# A nanobody against bacterial large ribosomal subunit protein uL23

Target sequence: MKQVIKAPLITEKNTYHNAAGVYVFEVDLKSSKTEVKAAVEKNFKVKVDSVRTSVCRGHSKQTKFGLTKVAYWKKAYVKLAEGEKIALFEGV

Starting nanobody, numbered sequentially along the chain: QVQLQESGGGLVQPGGSLRLSCAASGFTFSDYNMYWVRQAPEKGLEWVSTIRRDGYYTYYKDSVKGRFTVSRDNAKNTLYLQMNSLKPEDAAQYYCATLLPESGRWNEYRGQGTQVTVSS

Backbone model:
């Protein structure tokens, strides 16, 4: 079973985006914009205007067996329809 | 079943340091991101820091960058916040928090908090 939304991503910059109706999530690497839109609308009961995604390179760490495999991850910038909001921890 | 218990708060002078701890139980701690949020009297909750589930990605509110360090020990189910160079504006009730997916929605959990008081 594919879990599209892996976690909401709460950072200083993303909190500023929330004022503009843009919310940021870590999403499954293989998810499409359409799947992300559907998942956000279902999980948060909101209407989504648009989705933009970015693939990010993860962190490698040094072990006694060499560097670990770099894990890629995907974030999604989700613009909600006008008047919609997602409140987490009282709007933080 | 989900429990978050903060500790380590107290009274400190400006410029002082405190280390907060949060003991977590009732969920698979290592699978989820953790957060510190705080609330000053008659104010709303304010996000302070995020640490991702693997512990490598950390994020801070701009006003605390360079002074606060978030960390976690997934083997001990414990979240930490090292607070250095404390200022009067840092005084607040500090809460350890998480977001858990349950039946197609994300539920918010936080502990009862630990008080940080900064006075000259």
């Amino acid at each position: 079973m594919k879990q599209v939304i892996k976690a909401p991503l709460i950072t200083e910059k993303n909190t500023y985006h929330n004022a503009a109706g843009v919310y940021v999530f870590e999403v499954d690497l293989k998810s499409s914009k359409t799947e992300v839109k559907a998942a956000v609308e279902k999980n948060f009961k909101v209407k989504v205007d648009s989705v933009r995604t970015s693939v990010c390179r993860g962190h490698s760490k040094q072990t006694k067996f060499g560097l670990t495999k770099v894990a890629y991850w995907k974030k999604a910038y989700v613009k909600l329809a006008e008047g919609e909001k997602i409140a987490l921890f009282e709007g933080v | 079943q989900v429990q978050l218990q903060e500790s380590g708060g107290g009274l400190v002078q400006p410029g002082g340091s405190l280390r907060l701890s949060c003991a977590a139980s009732g969920f698979t701690f290592s699978d989820y991101n953790m957060y510190w949020v705080r609330q000053a009297p008659e104010k709303g909750l304010e996000w302070v820091s995020t640490i991702r589930r693997d512990g490598y990605y950390t994020y801070y509110k701009d006003s605390v960058k360079g002074r606060f360090t978030v960390s976690r020990d997934n083997a001990k189910n414990t979240l930490y916040l090292q607070m250095n160079s404390l200022k009067p504006e840092d005084a607040a009730q500090y809460y350890c928090a998480t977001l858990l997916p349950e039946s197609g929605r994300w539920n918010e959990y936080r502990g009862q908090g630990t008080q940080v008081t900064v006075s000259s």

All structures here are computed, so every effect on binding is a prediction rather than a measurement.

## CDR2 and the target around E26, I10 and H59

R52S appears to leave predicted binding about the same. In CDR2, R52 forms a salt bridge with target E26 and rests against target W73, while serine makes no lasting contact. A new hydrogen bond from binder D54 to target H59 may offset the loss. The starting design is kept.

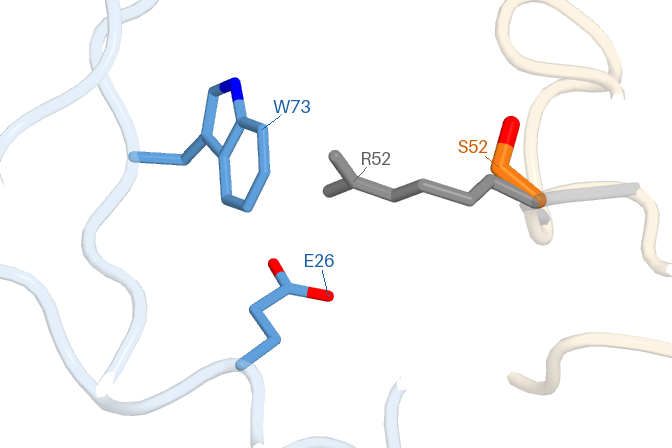
R52S near target E26 and W73, with the old side chain gray, the new one orange and target residues blue. Dashes in these pictures mark polar contacts in a single prediction; the description keeps to bonds found in a majority of the models.

For this binder, T50W greatly hinders predicted binding. T50 in CDR2 hydrogen-bonds to the backbone of target I10, and the tryptophan design cannot be placed reliably on the target. The large ring probably lacks room where a small hydroxyl reaches the main chain.

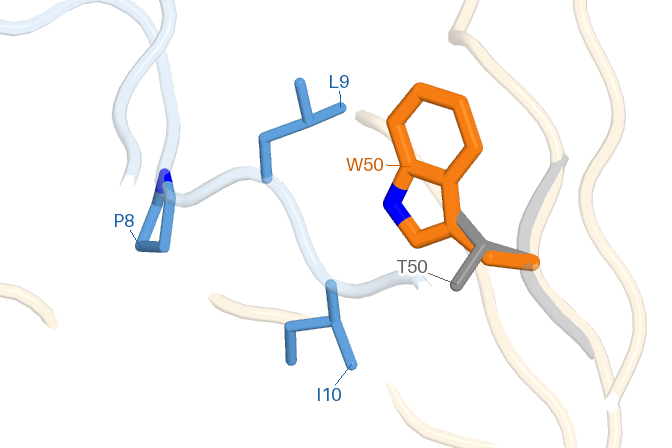
T50W laid onto the earlier design's pose, beside target P8, L9 and I10.

Checked in silico, Y56Q looks like a downgrade. Y56 in CDR2 lies against target H59, a pairing of rings that glutamine cannot reproduce. That may explain the drop, but the mutant's placement is too uncertain to show its contacts.

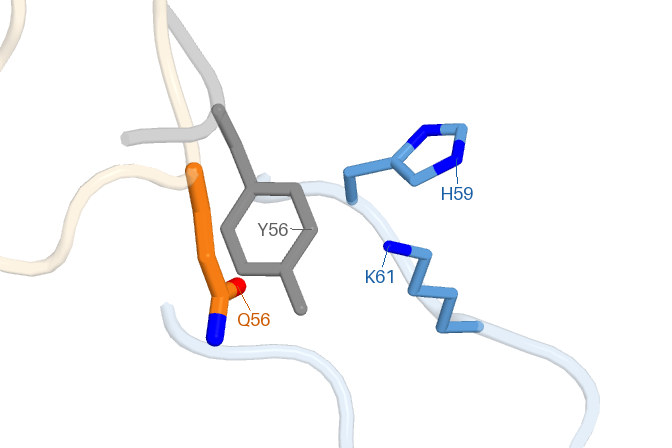
Y56Q with target H59 and K61.

## The loops facing the target's N-terminal stretch and H59

P101Y appears to improve predicted binding and is carried forward. P101 in CDR3 only grazes target Q3, and tyrosine finds no consistent partner, so local contacts do not explain the gain. Elsewhere, binder N33 gains a hydrogen bond to the backbone of target P8, binder W47 and Y57 reach target T15 and C56, and binder D62 is no longer near the like charge of target E12. The nanobody may be seated a little differently.

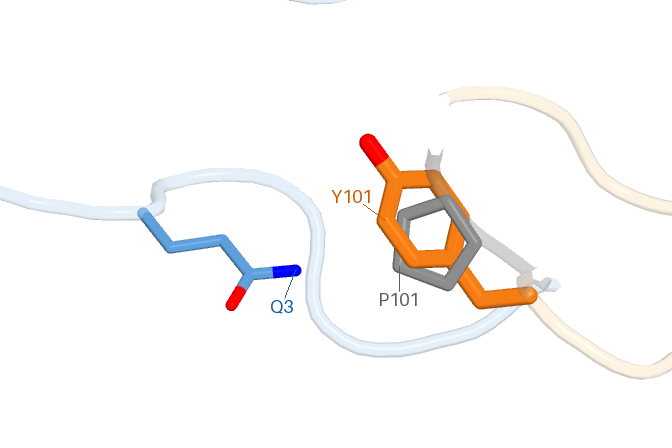
P101Y with target Q3.

Y56K hinders modelled binding relative to the best design so far, which now carries P101Y. There, Y56 both touches and hydrogen-bonds to target H59. Lysine instead bonds to the backbone of target R57 and brings its positive charge near that arginine. Lost ring packing and repulsion plausibly both contribute.

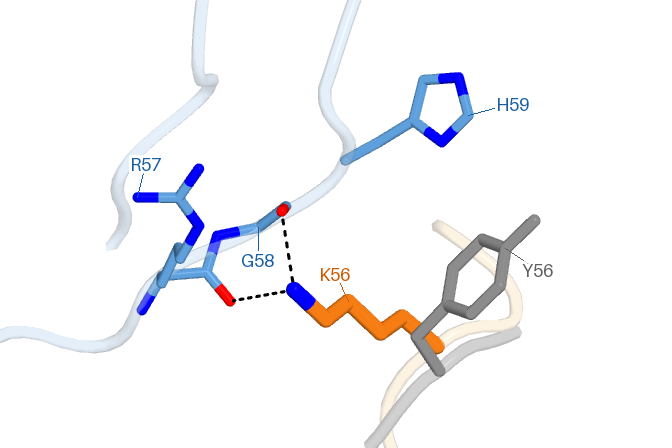
Y56K with target R57, G58 and H59.

In silico, N33P looks like an upgrade, and it joins P101Y in the best design so far. This CDR1 position trades its hydrogen bond to the backbone of target P8 for packing against target A7 and L9. Proline's compact nonpolar ring seems to suit those side chains and may stiffen the loop. Among other shifts, binder W106 gains a hydrogen bond to target N43.

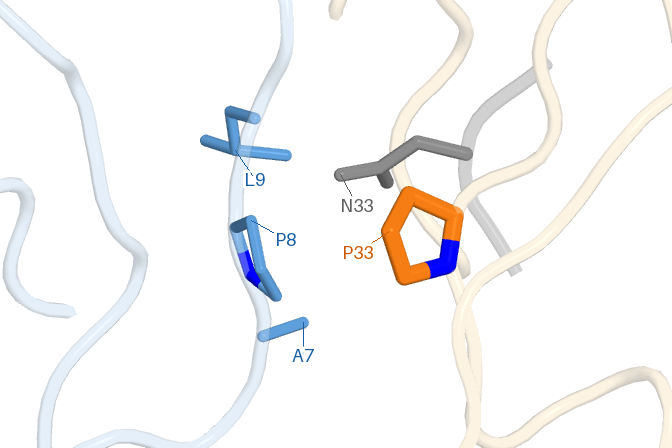
N33P with target A7, P8 and L9.

## The surfaces around target F89, E26 and P8

E108D appears to impair predicted binding. E108 in CDR3 lies against target L88 and F89 and hydrogen-bonds to the F89 backbone, while aspartate keeps only the F89 packing. The charge is unchanged, so the likely cause is the shorter reach of a side chain with one methylene fewer.

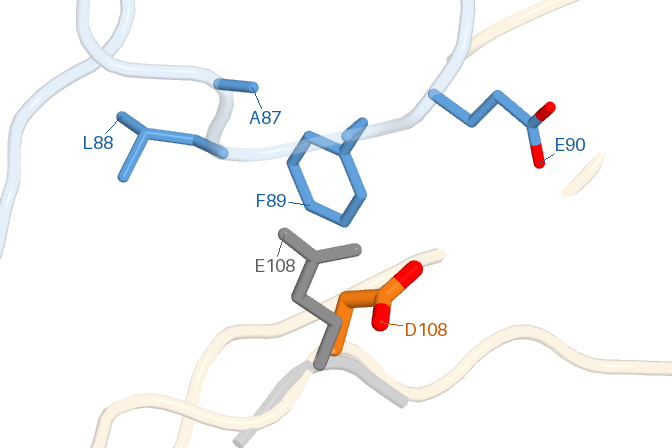
E108D with target A87, L88, F89 and E90.

For this nanobody, R52W is predicted to hinder binding severely. Tryptophan touches target A7, L9 and E26, giving up the salt bridge to E26 and the contact with target W73. Serine loses those too at no evident cost in the starting design, so the likelier problem is a bulky, largely nonpolar ring crowding the target's carboxylate.

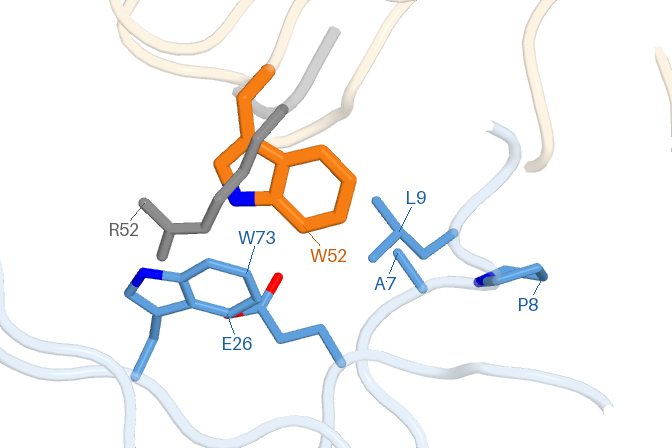
R52W with target A7, L9, E26 and W73.

Once modelled, W106V looks like a large downgrade. W106 in CDR3 spans target I5, K6, A7, P8, N43 and F44 and hydrogen-bonds to N43. Valine reaches only F44. New contacts elsewhere, including binder Y101 against target I5, apparently cannot replace the broad indole face.

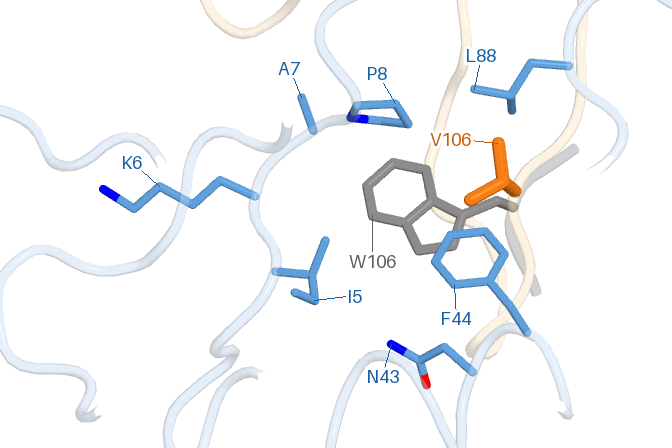
W106V with target I5 to P8, N43, F44 and L88.

P33F appears to impair computed binding sharply. Phenylalanine keeps proline's contacts with target A7 and L9 and extends to target E26, but binder W47, W106 and E108 lose their packing against target V92, N43 and L88, respectively. The larger ring may wedge the surfaces apart.

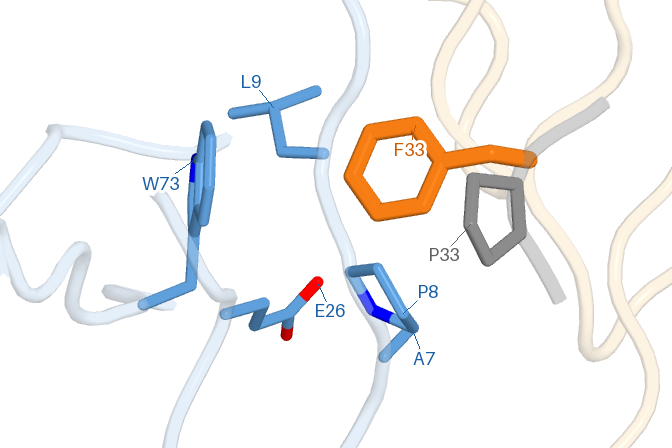
P33F with target A7, L9, E26 and W73.

P33V hinders this binder in the predictions, though less than P33F. Valine touches target A7 and L9 just as proline does, and only the contact between binder W47 and target V92 disappears. The contacts explain little here; proline's shape or its restraint on the backbone may be what matters.

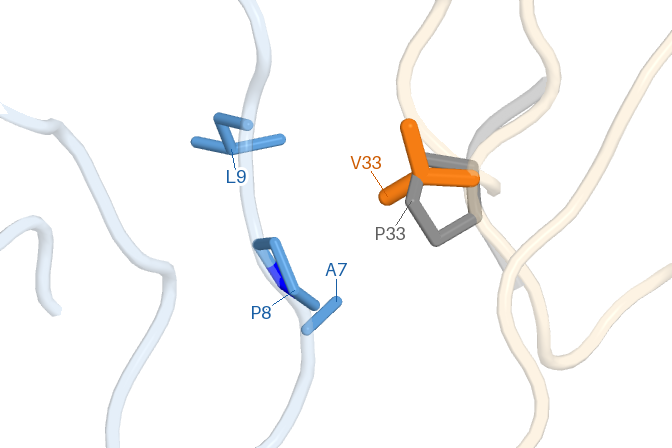
P33V with target A7, P8 and L9.

## The aromatic side chains of CDR2 and CDR3

Checked computationally, Y56R looks like a major downgrade. Packing against target H59 disappears, and arginine sits near the positive charge of target K61, although binder Y57 picks up contacts with H59. Glutamine, lysine and arginine all fare worse at binder position 56, suggesting that the missing ring is the shared cost, with repulsion a possible extra for the charged pair.

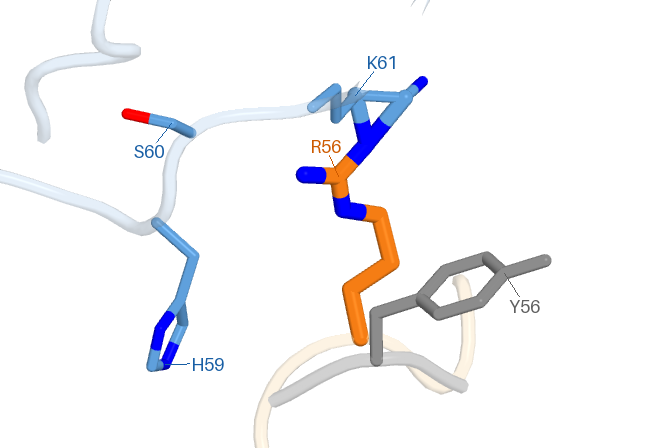
Y56R with target H59, S60 and K61, the old binder laid onto the new pose.

Y59R appears to have little effect on predicted binding and is not kept. Binder Y59 in CDR2 touches target T11, whereas arginine loses that contact and approaches the like charge of target K75. Binder Y57 meanwhile gains packing against K75 and loses a hydrogen bond to the target backbone. The contacts do not make clear why this is tolerated.

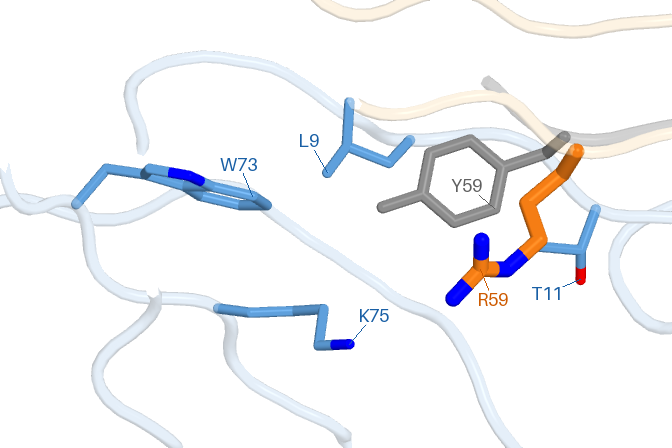
Y59R with target L9, T11, W73 and K75.

For this binder, W106T strongly hinders modelled binding. Threonine retains only target F44, losing the stretch from I5 to P8 and the hydrogen bond to N43. It resembles valine in size and in outcome, so a hydroxyl seems no remedy for a side chain this short.

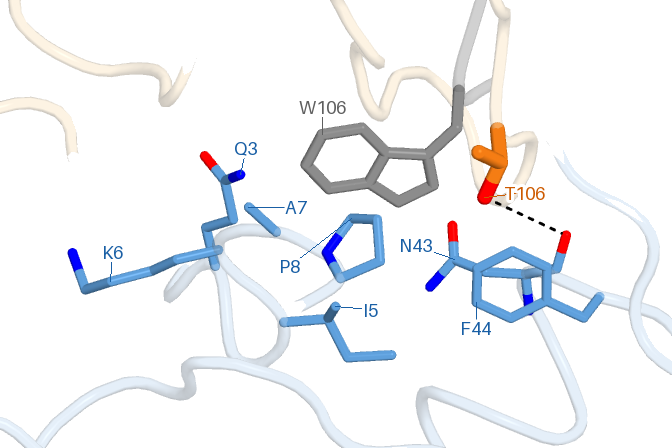
W106T with target Q3, I5 to P8, N43 and F44.

In silico, W106I also looks like a steep downgrade. Isoleucine holds target P8 and F44 but none of tryptophan's other partners, and binder Y101 takes over hydrogen bonding to target N43. Since that bond does not rescue the design, the indole's wide, flat surface is probably its main contribution.

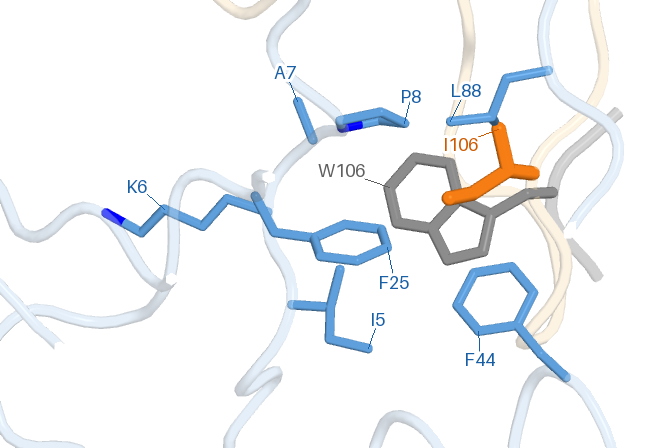
W106I with target I5 to P8, F25, F44 and L88.

Y57R appears to weaken predicted binding. Binder Y57 in CDR2 rests against target C56 and W73 and hydrogen-bonds to the backbone of target R57. The new arginine keeps that bond and W73, but loses C56 and comes near positively charged target K75. Repulsion and poorer packing may both count, and binder L45 and E108 also lose contacts around target F89.

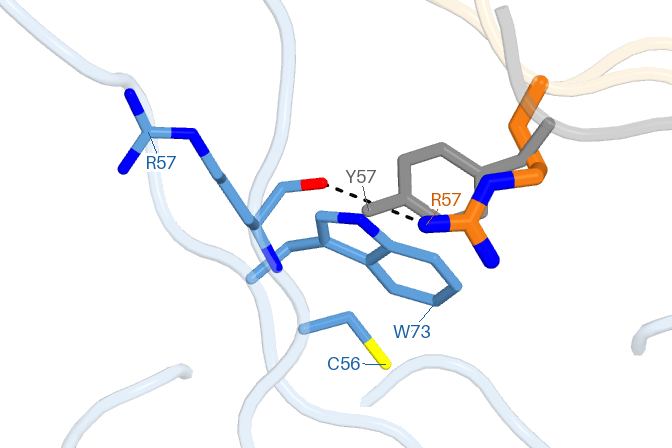
Binder Y57R with target C56, R57 and W73.

## The whole interface

The best design overall is N33P+P101Y. It is predicted to bind far better than the starting nanobody, with moderate confidence in the modelled interface.

Final sequence: QVQLQESGGGLVQPGGSLRLSCAASGFTFSDYPMYWVRQAPEKGLEWVSTIRRDGYYTYYKDSVKGRFTVSRDNAKNTLYLQMNSLKPEDAAQYYCATLLYESGRWNEYRGQGTQVTVSS

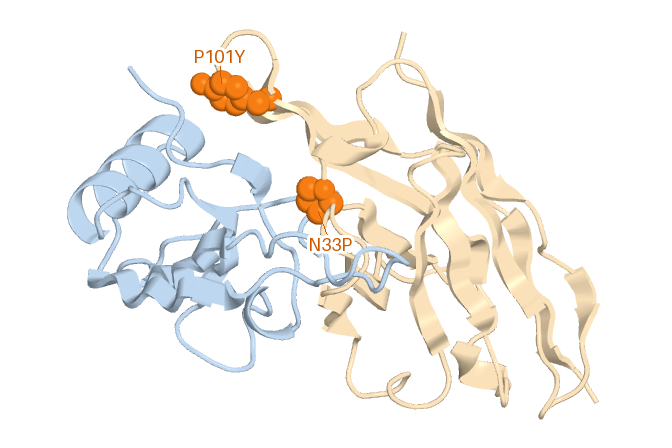
The final complex, with the target pale blue, the binder pale orange and the N33P+P101Y side chains as orange spheres.

The predictions favor a broad aromatic at binder position 106, where tryptophan covers target I5 to P8, N43 and F44. They favor compact proline at 33 against target A7 and L9, and glutamate at 108, long enough to reach the backbone of target F89. In CDR2, they prefer a small hydrogen-bonding threonine at 50 and tyrosines at 56 and 57, facing target H59, C56 and W73. Tyrosine at 101 is also favored, apparently indirectly.

Binder Y35, L45, W47, A97 and L99 together cover a largely nonpolar target surface that includes I10, L88, F89 and V92, though no mutation tests their importance. Binder position 52 tolerates serine and 59 tolerates arginine, without predicted gain.

The predictions argue against bulky rings at binder positions 33, 50 and 52, smaller side chains at 106 and 108, and positive charge at 56 or 57, where the target already presents R57, K61 and K75.